# Designing a minibinder for a peptidase C39 domain

Target, a peptidase C39 domain-containing protein from Verrucomicrobiae: MAASPSREAPNPQAVAANQLTVAGNACGPTALLNSFRFGTKNWQRASLALGGENDKQRIQTIIRRYGMRPSNHINGRARWSKKGVNIADLEDIANEMTVGQALPIVRQDVLFLKQGESQEKLLKRVHYQLNTSLAKGLPPVLSIRRYAKRGKGGEWIVLDAHFVTLTSIPRKLEKGARSFPVTYVDPWGGKTCQGSIGIPARAILSDAPVTSPCLEAVFPQASVGRKLARPGEPTALTLAAMLGRW

Starting binder, 93 residues: DPYLPAARTLRRYKRSLGLSDSQYYFLKSEVIDALREIDDDDDDDDDDADARYLASVLRYALGDVFGLGVSRSELRRIASSVLRAFRRAKRAE

The two are predicted to dock like this:
């Protein structure tokens, strides 16, 4: 067992904002606030430009000023809705928050297998992108989704989605590794949590022998979608997407 | 569970759209999330507006994320088919 030196968020002393001061669907805006707040001073300045006397007001400002704008990606809705925000709309919010701040563009990426990509290559890609975003001074936002296996034939159905902010990752992925540990802040409660991201040990979102299309987020402190699972249903928490710089 | 018949209906289009398994699982997730929003948000059962909304979700996933060219009429046809399956299953509950 060998541990790599870790890559930490630039401002690890920051206090995580808590979405529960606002709403259950405020995880995207709150995770974005935390991403900037735990980042370098230039990113912190963008979060300070929101103003406000407390985190409730800052989260509400993100929602009102940017979240209530029409989606550029899905017609007929605001970016923020009853179900929160999707990753592409969150990308637009992030880049609009930084207009005039001389900050680089923030990018999203879907973390499902691409054409010809193995699970091992996906693990390497994800580690690289997350580590690079931290190294460039912007803690990435992670989109996670909980699924349950339901019905005759065992169909995987998404239950709910959530956003968290990554604050620590090993600098290197060990040769042959199938997972790596992470530390993140969860906007649900504004708390620091530990977990791991890895190749699933069993088929998820697919039926064997079809390869699982995504990595598993082993985040035991994350409660997203648990109440929507029925007793005895198999569930899985997956890493769906990221927002950051790489 | 009305999301199961909707998902099964969407699956019928996987082959004709040329989707990989990974693309299909992502698309299904986006569609189910959209149906949850349609079901939760409103008591105005304007099927035409809901079908347009769902078609826009399909366009985002298939077009913006996957880079596939799917006509507006095909997107609307798929959206309408999936929405009908969902609503039929909801009434049977």
């Amino acid at each position: 067992m060998a541990a790599s030196p870790s890559r930490e968020a630039p401002n690890p002393q920051a206090v995580a904002a808590n979405q529960l001061t606002v709403a259950g669907n405020a995880c995207g805006p709150t995770a974005l606030l935390n991403s900037f707040r735990f980042g370098t001073k230039n990113w912190q300045r963008a979060s300070l430009a929101l103003g406000g006397e407390n985190d409730k007001q800052r989260i509400q400002t993100i929602i009102r000023r940017y979240g209530m704008r029409p989606s550029n990606h899905i017609n007929g809705r605001a970016r923020w809705s009853k179900k929160g925000v999707n990753i592409a709309d969150l990308e637009d919010i992030a880049n609009e928050m930084t207009v005039g701040q001389a900050l680089p563009i923030v990018r999203q990426d879907v973390l499902f297998l691409k054409q010809g990509e193995s699970q091992e290559k996906l693990l390497k890609r994800v580690h690289y992108q997350l580590n690079t975003s931290l190294a460039k001074g912007l803690p990435p936002v992670l989109s996670i989704r909980r699924y349950a296996k339901r019905g005759k034939g065992g169909e995987w159905i998404v239950l709910d989605a959530h956003f968290v902010t990554l604050t620590s990752i090993p600098r290197k992925l060990e040769k042959g590794a199938r997972s790596f540990p992470v530390t993140y802040v969860d906007p649900w409660g504004g708390k620091t949590c530990q977990g791991s991201i890895g190749i699933p040990a069993r088929a998820i979102l697919s039926d064997a022998p079809v390869t699982s299309p995504c990595l598993e987020a082993v985040f035991p402190q994350a409660s997203v979608g648990r109440k929507l699972a029925r007793p005895g249903e198999p569930t899985a928490l997956t890493l769906a997407a990221m927002l950051g710089r790489w | 569970d009305p999301y199961l018949p909707a998902a099964r209906t969407l699956r019928r289009y996987k082959r004709s759209l040329g989707l990989s398994d990974s693309q299909y699982y992502f698309l299904k997730s986006e569609v189910i999330d959209a149906l949850r929003e349609i079901d939760d948000d409103d008591d105005d059962d304007d099927d035409d507006a809901d079908a347009r909304y769902l078609a826009s979700v399909l366009r985002y996933a298939l077009g913006d994320v996957f880079g596939l060219g799917v006509s507006r009429s095909e997107l609307r046809r798929i959206a309408s088919s999936v929405l009908r399956a969902f609503r039929r299953a909801k009434r049977a509950e």

The site on the target includes charged strand residues (R145, R150, E155), nonpolar strand residues (V110, I157, V158, L159), and loops carrying H73, I74, R77, K83, F112 and L205. The binder meets it mainly through its first three helices. Every structure and outcome here is a model's prediction, untested by experiment.

Each variant is made from the best design so far and compared with it. Replacements always refer to binder residues.

## Variant 1

What happens with Y25→V and S29→Q?

Prediction: The variant ranks far worse. In helix 2, V25 keeps the tyrosine's packing against target L205 and P213 and trades S206 for F112. Q29 retains the serine's hydrogen bond to target Y147 and also reaches R145 and V158. Elsewhere, binder D1 loses its salt bridge to target R230, but these shifts hardly explain so large a drop.

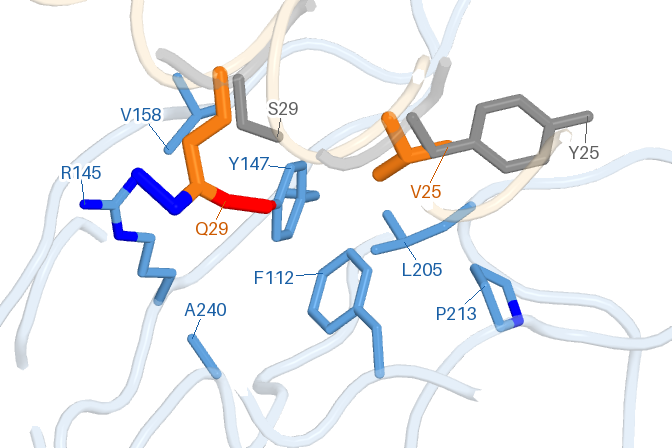
Y25→V and S29→Q near target F112, R145, Y147 and L205, with old side chains gray, new ones orange and target residues blue. In every panel, a dashed line is a polar contact in that particular model; a bond that most other predictions lack is treated as absent in the text.

## Variant 2

How does the binder respond to K28→Y and R36→L?

Prediction: Predicted affinity falls sharply, and the model cannot place the binder reliably. K28, in helix 2, pairs with target E155 and hydrogen-bonds to the W156 backbone, while R36 bonds to the V158 backbone. Tyrosine cannot supply the charge and leucine's side chain cannot hydrogen-bond, so either replacement may contribute.

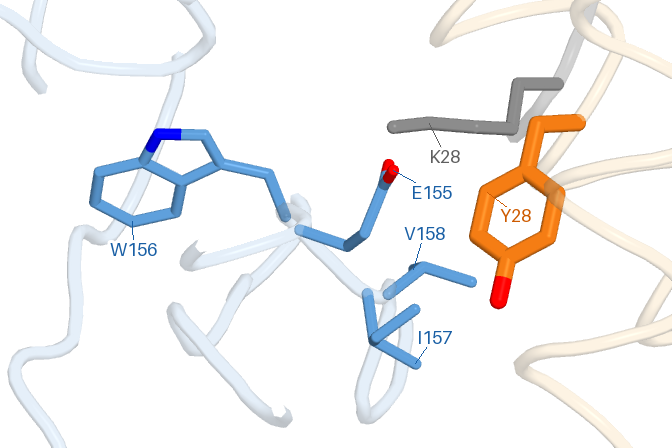
K28→Y beside target E155, W156, I157 and V158.

## Variant 3

What follows from L4→F, R36→N, S56→G and V65→S?

Prediction: Predicted affinity is much lower. In helix 1, F4 stays against target E155 but leaves R150 for G153. The other replacements shorten side chains: N36 and G56 lose hydrogen bonds to the backbones of target V158 and N75, and S65 only grazes V110. Binder D1 and D33 also lose their salt bridges, suggesting a general loosening.

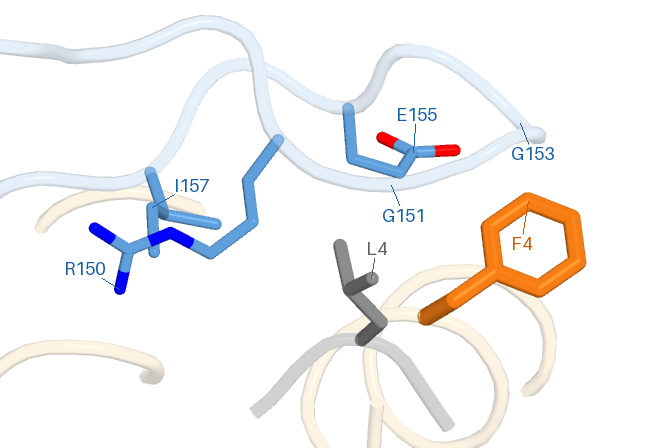
L4→F near target R150, G153 and E155.

## Variant 4

What do L4→M, F26→K, D40→Q and Y53→V do together?

Prediction: The design ranks far worse, with no dependable binding arrangement. F26→K puts a charge where a ring rests on target V110 and F112, a plausible cost. However, the same variant removes D40's salt bridge to target K83 and alters the side chains packed against E155 (L4) and I74 (Y53), so the cause is unresolved.

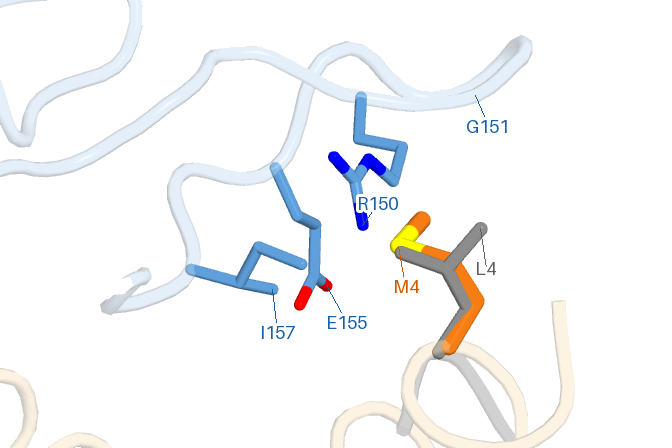
L4→M near target R150, E155 and I157.

## Variant 5

How do A7→K and Y53→D fare?

Prediction: Predicted affinity drops steeply, and the binder's position becomes uncertain. A7, in helix 1, sits against target E155, and Y53, in helix 3, against I74 and R77. Both new charges look complementary to a neighbor, but lysine may crowd the space, and aspartate is a poor partner for nonpolar I74.

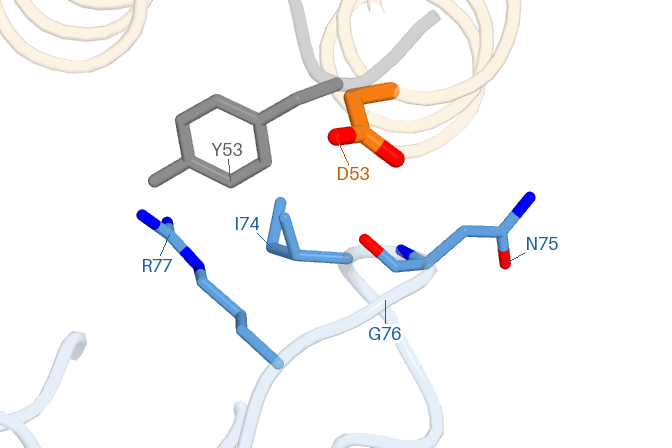
Y53→D beside target I74, N75 and R77.

## Variant 6

What is the effect of E30→N and R36→W?

Prediction: This variant ranks much worse and yields no trustworthy complex. Neutral asparagine cannot keep the salt bridge from E30, in helix 2, to target R145. Tryptophan may also be too bulky where R36 reaches the target's V158 backbone.

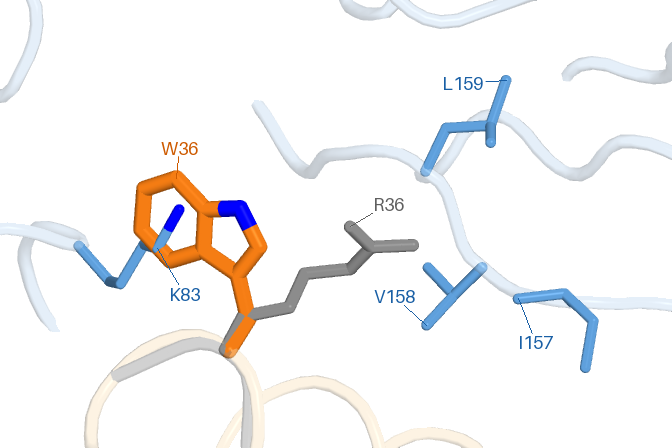
R36→W, laid onto the earlier design's pose, near target K83, V158 and L159.

## Variant 7

What comes of A7→G and V57→P?

Prediction: There is a large fall in predicted affinity. G7 scarcely reaches target E155, and P57 gives up valine's packing on I74. Both positions are helical, so flexible glycine and proline, which lacks a backbone NH, may also unsettle the fold. New contacts, such as binder Y60's hydrogen bond to target Q108, do not compensate.

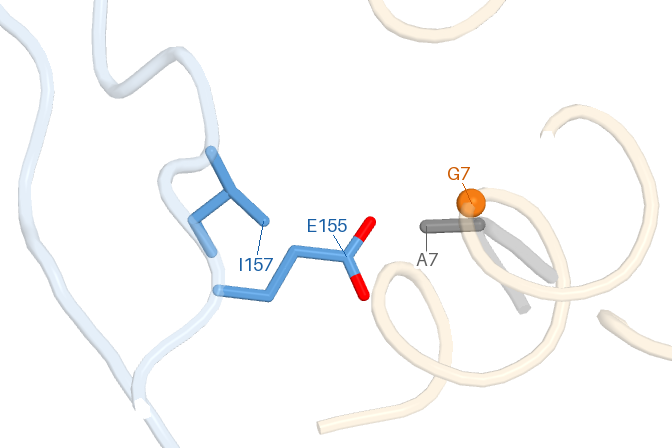
A7→G near target E155 and I157.

## Variant 8

What if helix 2 receives D21→V, S22→M, S29→I and R36→I?

Prediction: The result ranks far worse, and the model settles on no clear placement. D21 originally rests on target V210, while S22, S29 and R36 hydrogen-bond to the L113 backbone, the Y147 side chain and the V158 backbone, respectively. The nonpolar replacements cannot keep those bonds, and their different shapes may fit poorly.

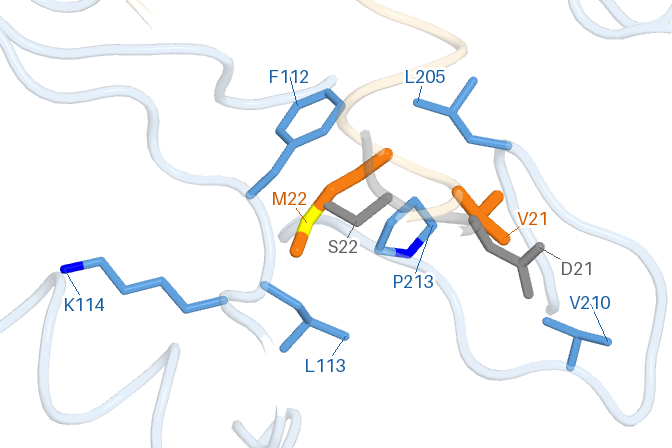
D21→V and S22→M near target F112, L113, V210 and P213.

## Variant 9

How do R59→H and Y60→T affect the design?

Prediction: Predicted affinity is far lower, without a reliable model of the complex. In helix 3, R59 hydrogen-bonds to the backbone of target H73, and Y60 covers H73, I74 and A88. Histidine may be too short for that bond, and threonine offers much less surface than a ring.

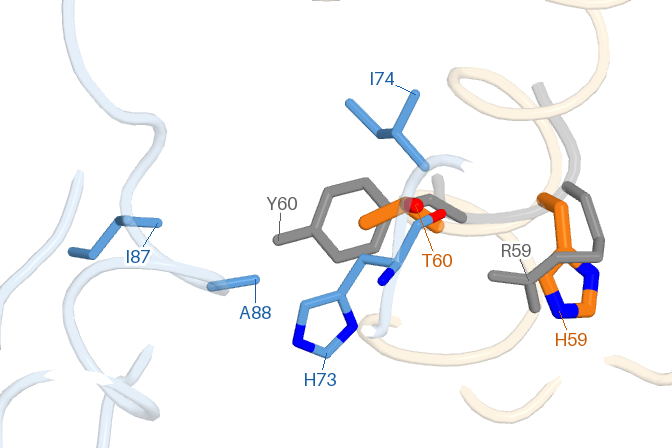
R59→H and Y60→T beside target H73, I74 and A88.

## Variant 10

What happens with S29→D and Y53→L?

Prediction: Predicted affinity rises, making this the best design so far. D29 keeps the hydrogen bond to target Y147, packs against V158 and adds a salt bridge to R145. L53 only brushes target I74 and R77, where tyrosine packed. The new charge pair is the likelier source of the gain, though neither replacement is tried alone.

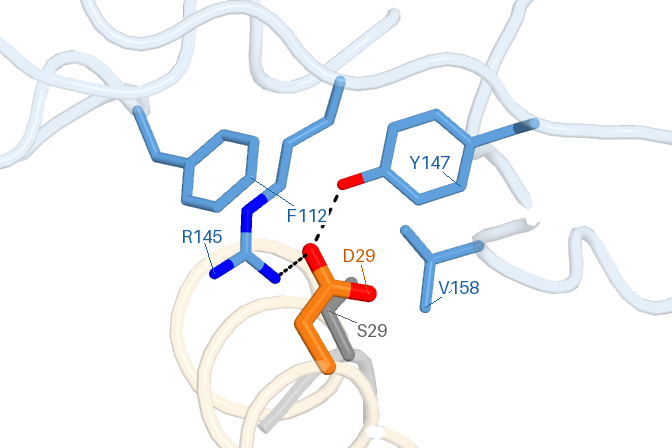
S29→D among target F112, R145, Y147 and V158.

## Variant 11

What follows from D29→S and E30→Q?

Prediction: The variant ranks worse, so D29 and E30 stay. S29 still hydrogen-bonds to target Y147, but both positions lose their salt bridges to R145. Glutamine is about the size of glutamate, which suggests that negative charge matters here.

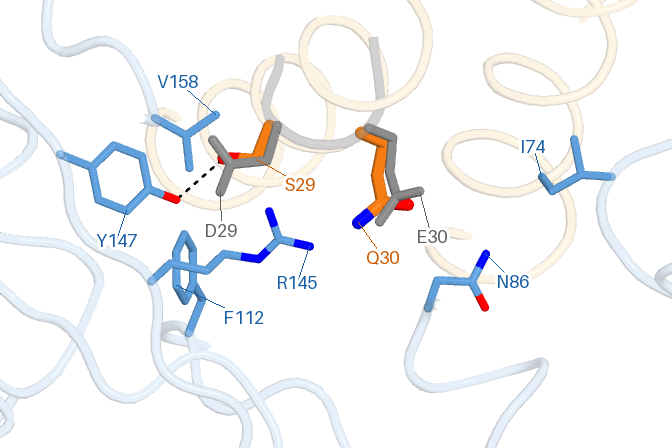
D29→S and E30→Q near target R145, Y147 and V158.

## Variant 12

How does the binder take A7→P and Y60→K?

Prediction: Predicted affinity falls a long way, and no convincing bound arrangement emerges. Proline may distort helix 1 where A7 meets target E155. Lysine replaces the ring lying on target H73, I74 and A88 with a flexible, charged chain. Either could account for the loss.

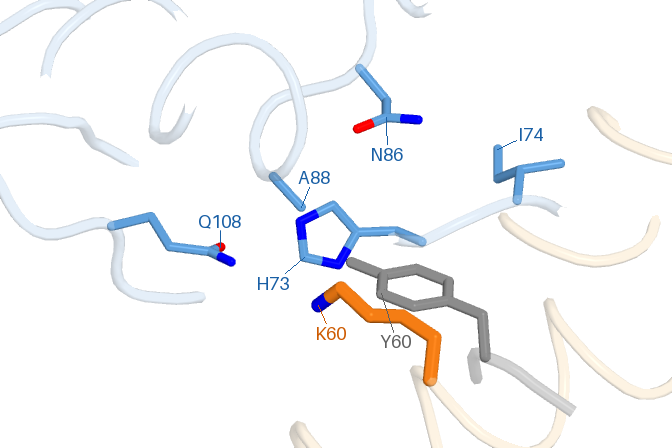
Y60→K near target H73, I74 and A88.

## Variant 13

What do Y25→Q and D44→E bring?

Prediction: Predicted affinity is higher, and both replacements are carried forward. Q25 keeps the packing on target F112 and L205 and exchanges tyrosine's packing on W156 for a hydrogen bond to its backbone. Valine, in variant 1, has no group to make that bond. Loop position 44 has no lasting target contact before or after, so Q25 probably matters more.

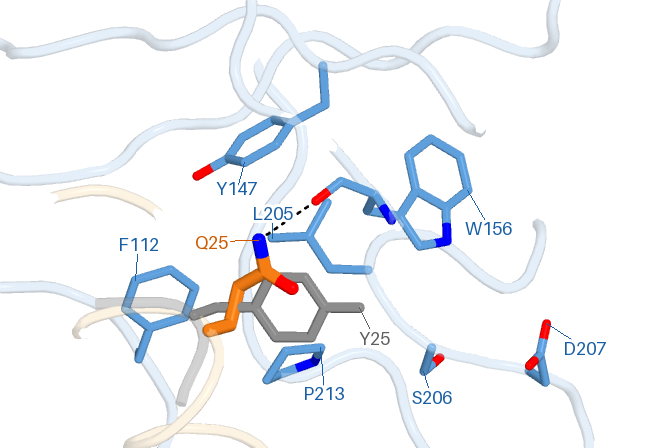
Y25→Q among target F112, W156 and L205.

## Variant 14

What is the effect of L4→K and E37→S?

Prediction: The design ranks far worse, with the binder's placement in doubt. E37, in helix 2, forms a salt bridge with target R77 and a hydrogen bond with S81. Serine lacks its charge and reach. Lysine replaces the leucine packed on target E155 and may be repelled by nearby R150.

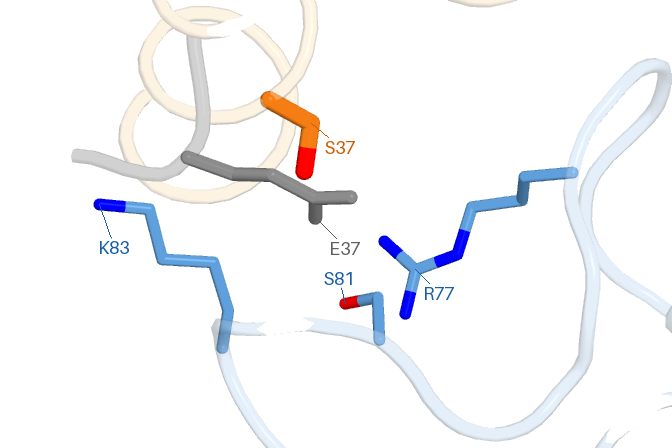
E37→S near target R77, S81 and K83.

## Variant 15

How do P5→A, D33→L, R36→M and D40→A fare?

Prediction: This variant ranks better and becomes the best design so far. L33 trades a salt bridge with target R145 for packing on V158. M36 loses arginine's bond to the V158 backbone but still packs on target K83 and L159, without a like charge beside K83. Position 40 only grazes target K82 either way, and A5 makes no steady contact, though it may favor helix 1.

Less repulsion and more nonpolar packing could explain the gain. Since R36 proves replaceable, its lost bond alone seems unlikely to explain the earlier drops.

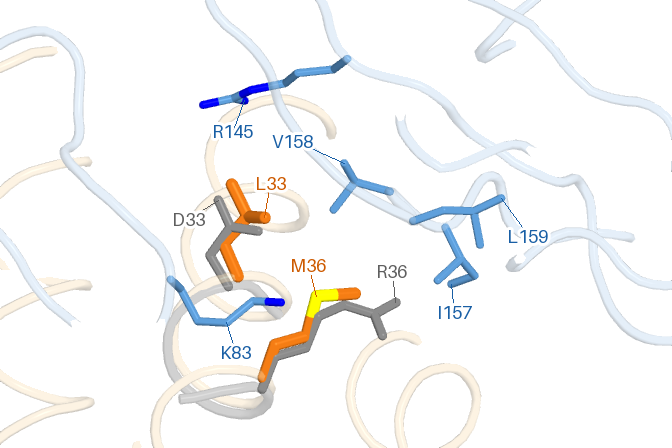
D33→L and R36→M near target K83, R145, V158 and L159.

## Variant 16

What comes of S22→A and K90→R?

Prediction: Predicted affinity is essentially unchanged, and neither replacement is kept. A22 loses the hydrogen bond to the backbone of target L113 but packs on L113 and P213, perhaps an even exchange. Position 90, in helix 4, has no steady target contact with either residue.

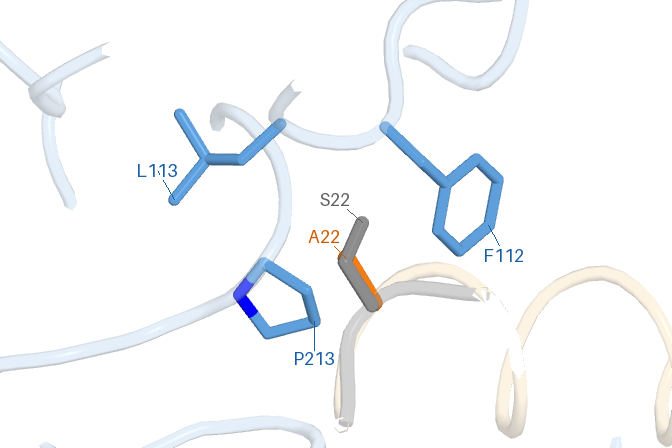
S22→A beside target F112, L113 and P213.

## Variant 17

What happens with I32→H and L33→R?

Prediction: Predicted affinity is lower. In helix 2, H32 preserves the packing on target I157 and V158 and adds a hydrogen bond to the V158 backbone. R33 loses leucine's packing on V158 and brings a positive charge close to target R145. That repulsion is the likelier cause, although binder D1, R8 and M36 also lose contacts.

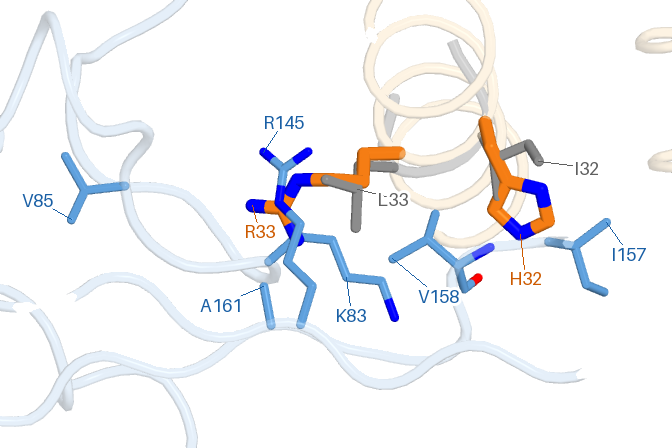
I32→H and L33→R near target R145, I157 and V158.

## The final design

Variant 15 is the best overall and ranks far better than the start, with a confidently modelled interface. It carries P5→A, Y25→Q, S29→D, D33→L, R36→M, D40→A, D44→E and Y53→L.

Final sequence: DPYLAAARTLRRYKRSLGLSDSQYQFLKDEVILALMEIDADDDEDDDDADARLLASVLRYALGDVFGLGVSRSELRRIASSVLRAFRRAKRAE

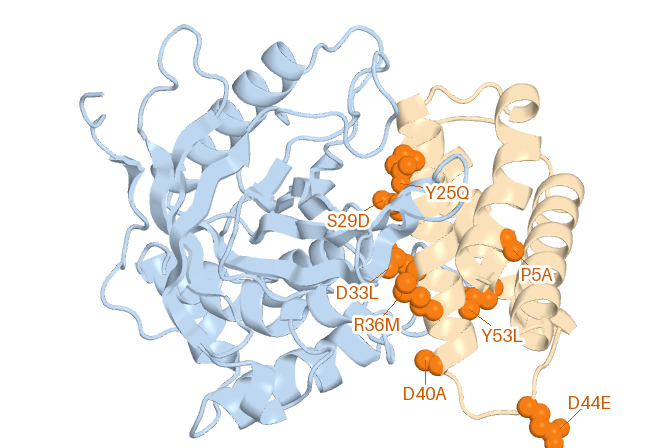
The final complex, with the target pale blue, the binder pale orange and side chains that differ from the start as orange spheres.

## What this target wants from a binder

Because replacements come in groups, individual preferences remain inferences. Helix 2 carries most of the interface. There the predictions favor acidic residues at binder positions 29 and 30 for target R145, and at 37 for R77. They favor glutamine at 25 and lysine at 28 to reach the target's W156 backbone, with the lysine also pairing with E155. Nonpolar side chains suit the rest: binder F26 on target V110 and F112, I32 and L33 around V158, and M36 along K83 and L159.

On one flank, the modelled interface uses binder L4 and R11 at target E155, and D1 at R150 and R230. On the other, binder S56, V57, R59 and an aromatic Y60 hold the target's H73–N75 loop, while V65 meets V110.

The predictions argue against positive charge facing target R145 or K83, proline or glycine in the contacting helices, and removing the rings at binder positions 26 and 60. They also discourage stripping the acidic side chains from positions 29, 30 and 37.